The target was large ribosomal subunit protein bL9, from bacteria.

Target sequence: MKVVLLETIDGLGVVGQEVKVKDGYARNYLVPKGLALLATDTNLKAFKDKIEAKKRQEAKNKEHAEQLAAKLNELTISFEAKSGQEGKLFGSITAANVFEALSEKGFEIDRKKIMLSEAIRHTGSHEVKIKLYPGVTANLKVEVTAAE

Starting binder sequence: GLRRQIRRARRRLFRIVGRIRDPEERRQARRAVRRILRAVFRHVRRARRNGDRRRVIRILFTNVDNQLPIFLDPRTAGAIKRLFKRFIRRLLR

Co-folded model of the target and the binder:
Amino acid sequence: MKVVLLETIDGLGVVGQEVKVKDGYARNYLVPKGLALLATDTNLKAFKDKIEAKKRQEAKNKEHAEQLAAKLNELTISFEAKSGQEGKLFGSITAANVFEALSEKGFEIDRKKIMLSEAIRHTGSHEVKIKLYPGVTANLKVEVTAAE
Amino acid sequence: GLRRQIRRARRRLFRIVGRIRDPEERRQARRAVRRILRAVFRHVRRARRNGDRRRVIRILFTNVDNQLPIFLDPRTAGAIKRLFKRFIRRLLR
Repeated sequence: MKVVLLETIDGLGVVGQEVKVKDGYARNYLVPKGLALLATDTNLKAFKDKIEAKKRQEAKNKEHAEQLAAKLNELTISFEAKSGQEGKLFGSITAANVFEALSEKGFEIDRKKIMLSEAIRHTGSHEVKIKLYPGVTANLKVEVTAAE
Repeated sequence: GLRRQIRRARRRLFRIVGRIRDPEERRQARRAVRRILRAVFRHVRRARRNGDRRRVIRILFTNVDNQLPIFLDPRTAGAIKRLFKRFIRRLLR
């Protein structure tokens, strides 16, 4: 079944792209969720302006995300934490802690976009990925030092 | 209180945002305004308790500058920024 995407979906395609998918996936997920339209001549004609507006908004959102990523790539956030032997922290640095530190620097980033699957448990330099938009990822520098 | 002040500011900001003709741009601008206001609430509440007011003003001004979509018309973005910055100063006076 051919559909045209109304949003960019990782692993499937970009907004405005016609893609072939399994019938059940289109009927039971993509179309009911408003993520795609059936690629019939009637739908393509009826929704042409909507599809083009979505493509324009996609480009604008990506550009905005790229500028934010450039700022985050230049940023370093620092934590002091109590540590024991070999630099192992008594606690950990979580995505919530990174969110708060970014907010203190003037960056309000959704916690879900901070890709920290395992909390930081050691001193030293760490790199934390932030997925801002499909195809746009920032690499945030995180420094953890021992508190006395 | 602070919640009431933020509700009033949101109404004024949404009136400016409401003039944006493109529905998707308007929606994105509303999202950005809400995100900034949540940051304002958090930081102002902390600053009133035991914070450095000048530092918090700088943090929130940076937040305003970082969060508004770059594709907004410059006049509209400027009006939103000016209103936010005046509001933030009043809250932390």

All complexes and binding outcomes described here were computed, not measured.

## Variant 1: His43 and Ile70

The binder received arginine in place of His43 and proline in place of Ile70. His43 had touched target Ser103 and Glu104, while Ile70 lay against target Glu63, His64 and Gln67. Predicted affinity fell sharply. No reliable complex emerged, and either change could have been responsible.

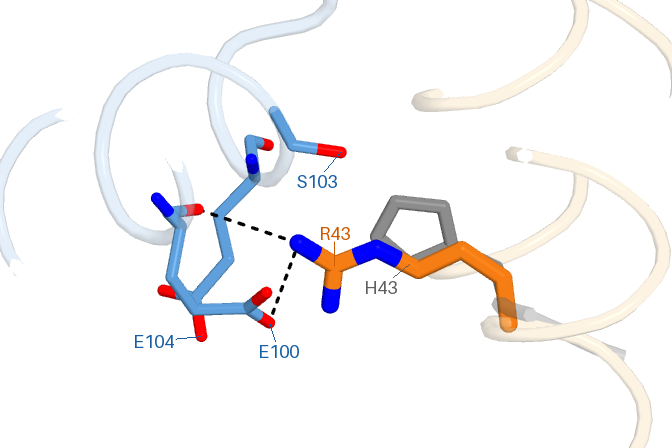
Arginine in place of His43 near target Glu100, Ser103 and Glu104, with the old side chain gray, the new orange and target residues blue. Here and below, any dashes link polar atoms that lie close in one sampled model; the text counts only contacts that most of the models share.

## Variant 2: Arg42

Isoleucine was tried in place of Arg42, which had rested on target Phe99, hydrogen-bonded to Ser103 and formed a salt bridge with Glu108. The variant was predicted to bind far more weakly and could not be placed with confidence. A short hydrocarbon probably could not replace arginine's reach, charge and hydrogen bonding.

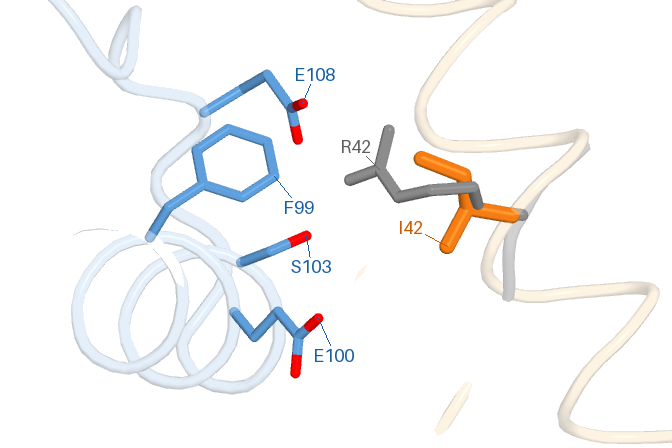
Isoleucine in place of Arg42, near target Phe99, Ser103 and Glu108.

## Variant 3: Arg35 and Gln67

This variant had threonine in place of Arg35 and tyrosine in place of binder Gln67. Both original residues had touched target Glu108, the glutamine hydrogen-bonding to its backbone. The pair was computed to be unfavorable. The binding geometry was uncertain, leaving the cause unresolved.

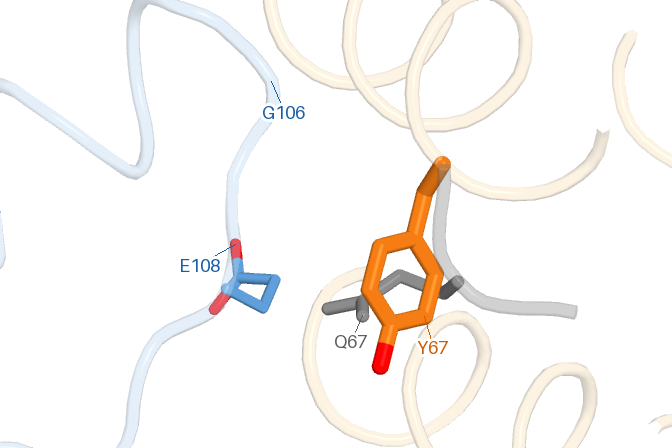
Tyrosine in place of binder Gln67, near target Gly106 and Glu108.

## Variant 4: Glu25

Aspartate in place of Glu25 shortened a side chain that had formed a salt bridge with target Lys60. The change was predicted to boost binding and entered the baseline. The bridge persisted, binder Asn66 gained contacts with target His64 and Leu68, and binder Arg35 left target Glu108. The shorter acid may have let the binder settle differently while preserving the charge pair.

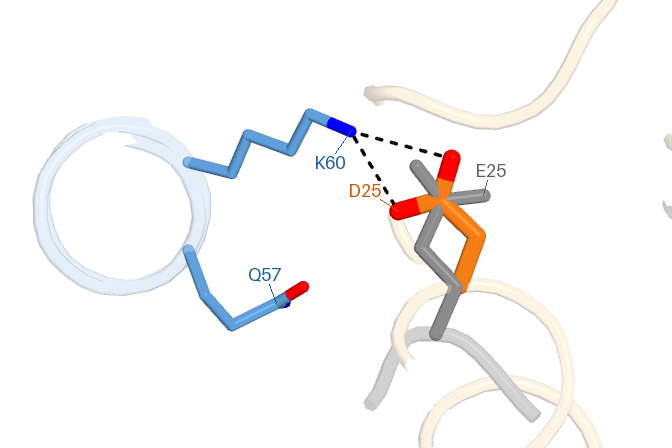
Aspartate in place of Glu25, near target Gln57 and Lys60.

## Variant 5: His43 and Gln67

Next came asparagine in place of His43, a hydrogen-bond partner of target Ser103, and glycine in place of binder Gln67, which now only grazed target His64 and Glu108. Predicted affinity fell steeply, with no dependable complex. Asparagine may have missed the serine, or glycine may have loosened the third helix.

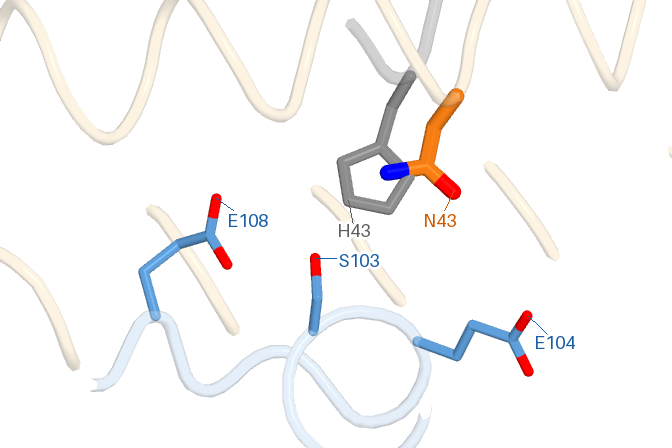
Asparagine in place of His43, near target Ser103, Glu104 and Glu108.

## Variant 6: Ile59 and Pro69

Leucine in place of Ile59 accompanied valine in place of Pro69. The isoleucine had leaned on target Glu104, and the proline had brushed target His64. Together the changes were predicted to diminish binding greatly. The binder's placement was unclear, though altered branching or a less rigid loop could have contributed.

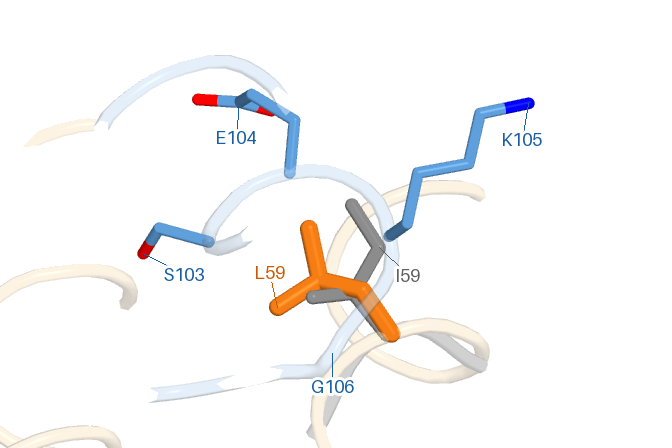
Leucine in place of Ile59, near target Ser103 through Gly106.

## Variant 7: Arg35 and Gln67

The binder took lysine in place of Arg35, which had no steady partner, and tyrosine in place of its lightly engaged Gln67. Predicted affinity rose, and both changes joined the baseline.

Both new residues hydrogen-bonded to the backbone of target Glu108, and the tyrosine lay against target Leu68, Phe107 and Glu108. Binder Arg42 also gained a salt bridge to target Glu100, and His43 a hydrogen bond to target Glu108. The ring plausibly covered a nonpolar patch better than glutamine. However, variant 3 had contained the same tyrosine, so any benefit apparently depended on position 35, Asp25 or both.

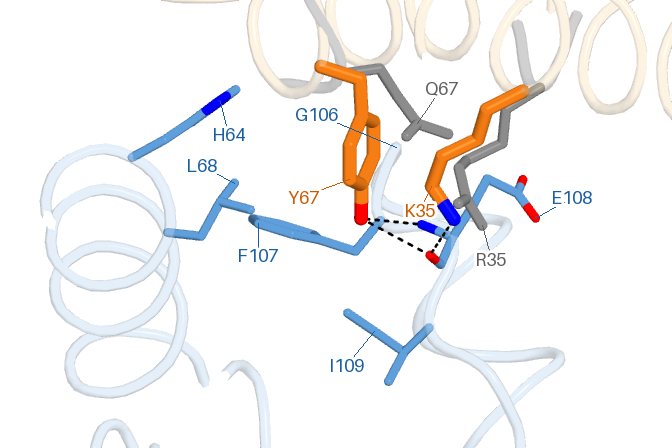
Tyrosine in place of binder Gln67 and lysine in place of Arg35, near target Leu68, Phe107 and Glu108.

## Variant 8: Asn63

Lysine was put in place of Asn63, which had sat against target Gly106. This was computed to be strongly unfavorable, and no trustworthy arrangement was found. Glycine allows close approach to the backbone, which perhaps left too little room for a long, charged side chain.

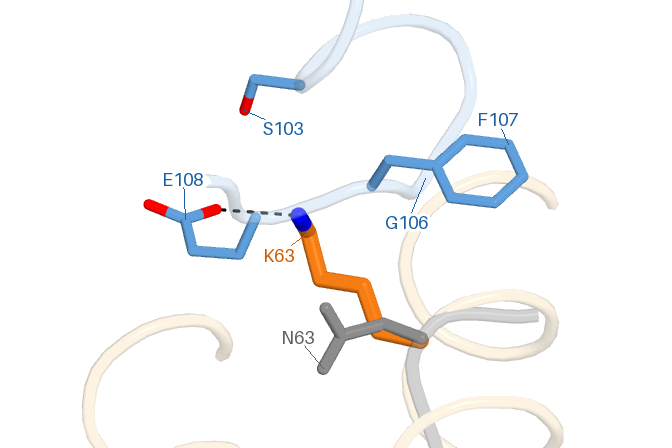
Lysine in place of Asn63, near target Gly106, Phe107 and Glu108.

## Variant 9: Ile59 and Phe71

Leucine in place of Ile59 was paired with asparagine in place of Phe71. The old residues had contacted target Glu104 and Lys60, respectively. The variant was predicted to bind much more weakly. Leucine touched target Glu104 and Lys105, but asparagine only skimmed Lys60 and Glu63, and binder Tyr67 lost target Phe107. Losing aromatic cover over Lys60 may have mattered, although leucine's effect was never isolated.

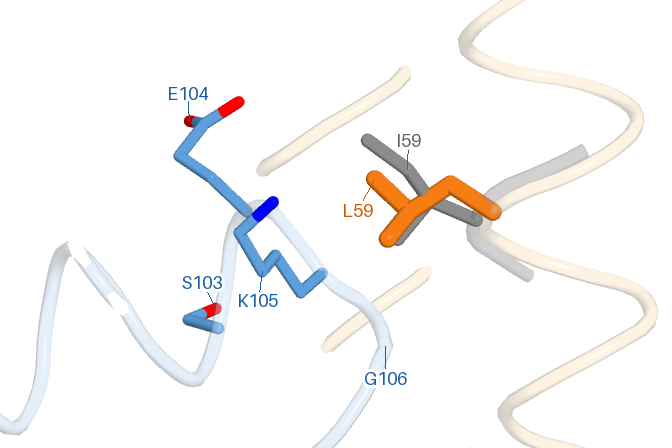
Leucine in place of Ile59, near target Glu104 and Lys105.

## Variant 10: Lys35 and Ile70

This variant carried methionine in place of Lys35, a partner of the target Glu108 backbone, and valine in place of Ile70, which had spanned target Glu63, His64 and Gln67. Predicted affinity fell. Methionine touched Glu108 without the hydrogen bond, and the smaller valine no longer reached Glu63. Either loss could explain the decline.

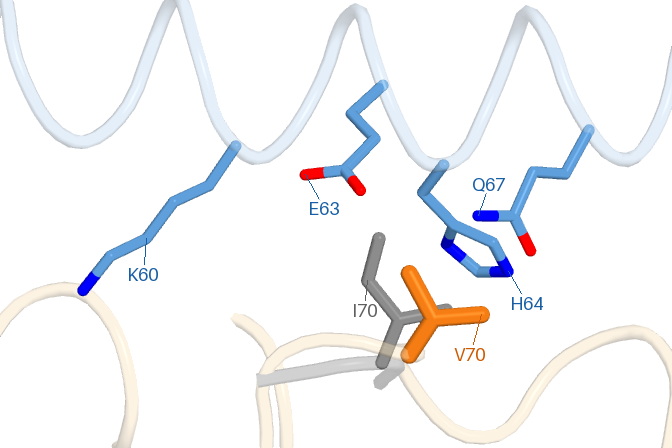
Valine in place of Ile70, near target Glu63, His64 and Gln67.

## Variant 11: Arg46 and Ile59

Tyrosine was introduced in place of both Arg46, which had formed salt bridges with target Glu100 and Glu104, and Ile59, another neighbor of Glu104. The changes were predicted to diminish binding severely, and no credible complex resulted. Lost charge pairing and crowding by the rings were both possible causes.

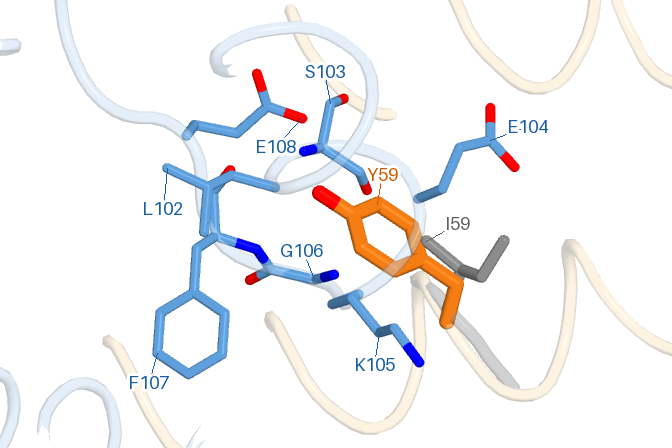
Tyrosine in place of Ile59, overlaid on the baseline's pose near target Leu102 through Glu108.

## Variant 12: Ala39 and Asp65

Leucine in place of Ala39 came with isoleucine in place of Asp65. Alanine had nestled against target Glu108, while aspartate scarcely met target Lys71. The combination was computed to be highly unfavorable. Without a reliable structure, crowding around Glu108 and loss of an acid near Lys71 remained conjectures.

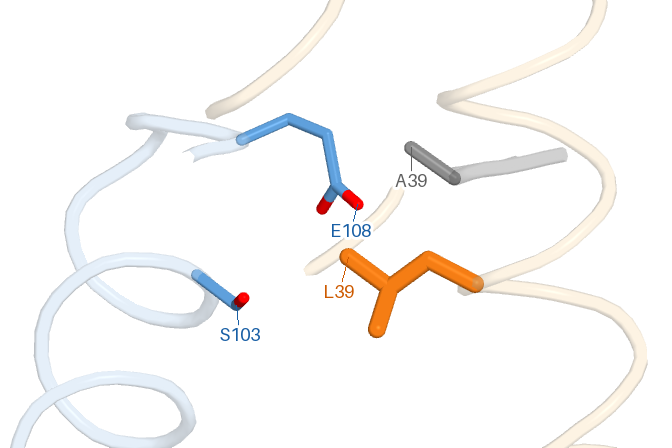
Leucine in place of Ala39, near target Ser103 and Glu108.

## Variant 13: Ile59

The sole change was asparagine in place of Ile59, beside target Glu104. The variant was predicted to bind more weakly. Asparagine hydrogen-bonded to that residue's backbone and touched target Lys105, but binder Arg55 lost its salt bridge to Glu104, and His43 its bond to target Glu108. The local gain apparently did not repay these losses.

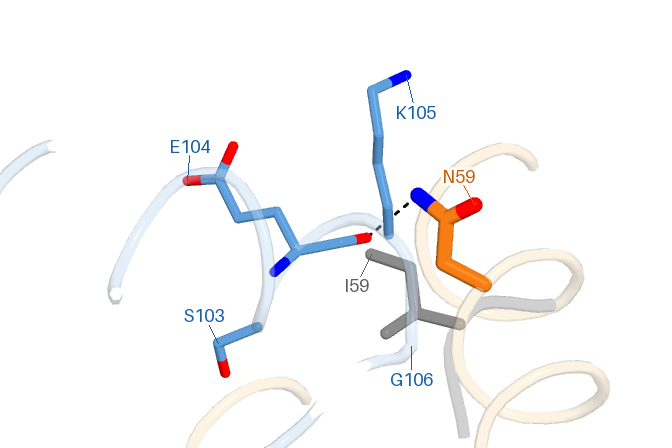
Asparagine in place of Ile59, near target Glu104 and Lys105.

## Variant 14: Gln28

Leucine was tested in place of Gln28, which had rested against target Gln57. Predicted affinity fell substantially. Leucine made only glancing contact with target Asn61 and His64, while binder His43, Thr62 and Asn66 each lost an interaction. Such scattered losses suggested that glutamine helped set the binder's orientation.

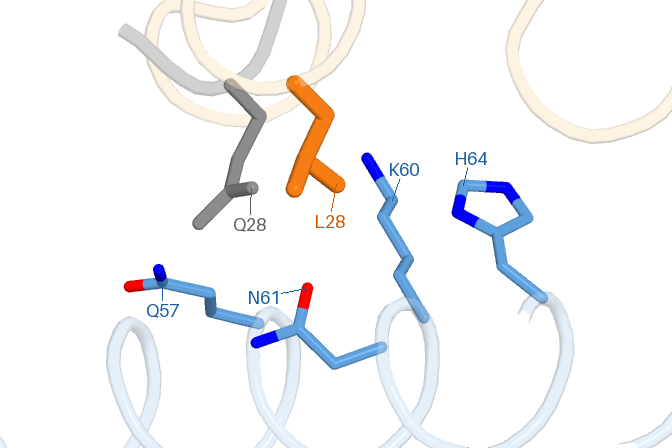
Leucine in place of Gln28, near target Gln57, Asn61 and His64.

## Variant 15: Lys35 and Leu68

The binder received glutamine in place of Lys35 and phenylalanine in place of its own Leu68. Lysine had bonded to the target Glu108 backbone, and leucine had grazed target His64. The pair was predicted to diminish binding. Glutamine hardly reached Glu108 and phenylalanine remained peripheral, making the lost hydrogen bond a plausible but unproven cause.

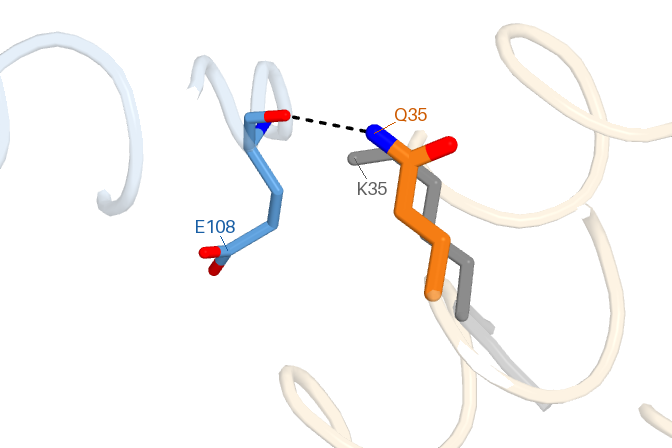
Glutamine in place of Lys35, near target Glu108.

## Variant 16: Glu24 and Leu68

Leucine in place of Glu24 was combined with valine in place of binder Leu68. Glutamate had formed a salt bridge with target Lys54 and touched Gln57, while the old leucine had brushed target His64. The variant was predicted to bind more tightly and became the baseline.

Leu24 lay across target Ala53, Lys54 and Gln57, and binder Asp25 gained a backbone hydrogen bond to Gln57. Val68 stayed marginal. Broader nonpolar contact may have outweighed the salt bridge, though the changes were not tested separately.

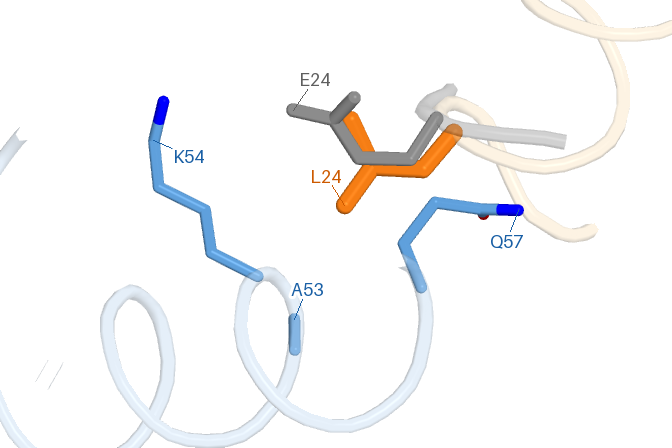
Leucine in place of Glu24, near target Ala53, Lys54 and Gln57.

## Variant 17: Leu24

Valine in place of Leu24 shortened the side chain covering target Ala53, Lys54 and Gln57. Predicted affinity fell. Valine reached only Gln57, which lost interactions with binder Asp25 and Gln28, although binder Asp22 gained a salt bridge to target Lys60. Nonpolar character apparently needed leucine's reach here.

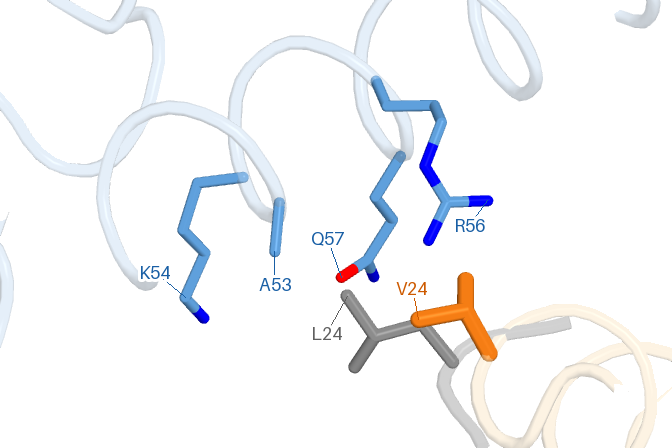
Valine in place of Leu24, near target Ala53, Lys54 and Gln57.

## What the target favored

Variant 16 was the best design, predicted to bind far more tightly than the start. It carried the changes Leu24, Asp25, Lys35, Tyr67 and Val68.

Final binder sequence: GLRRQIRRARRRLFRIVGRIRDPLDRRQARRAVRKILRAVFRHVRRARRNGDRRRVIRILFTNVDNYVPIFLDPRTAGAIKRLFKRFIRRLLR

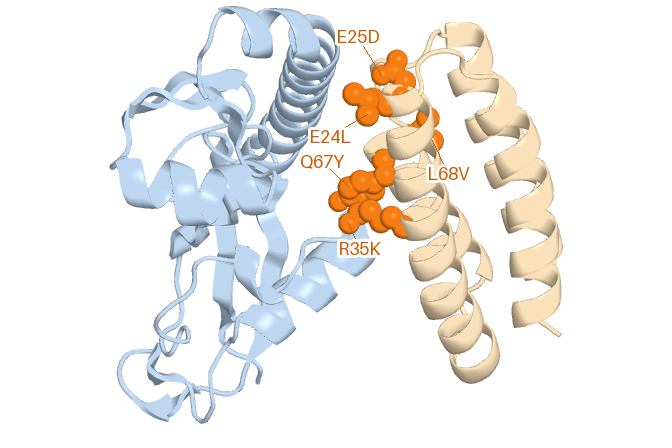
The final complex, with the target pale blue, the binder pale orange and side chains differing from the start as orange spheres.

The predictions favored positive and hydrogen-bonding side chains along the target's acidic stretch from Glu100 to Glu108, supplied by binder Lys35, Arg42, His43, Arg46 and Arg55. Close approach there appeared to suit the binder's small Ala39, branched Ile59 and compact Thr62 and Asn63. Binder Asn66 and aromatic Tyr67 combined hydrogen bonds with cover for target Leu68 and Phe107.

Along the target helix from Ala53 to Gln67, the models favored sizeable nonpolar residues at binder positions 24, 70 and 71, a short acid at 25 and glutamine at 28.

Single changes argued most strongly against a short nonpolar residue at 42, a long charged one at 63 and leucine at 28, and less strongly against asparagine at 59 or valine at 24. Paired changes suggested, with less certainty, avoiding bulk at 39 and replacements of His43 or Arg46.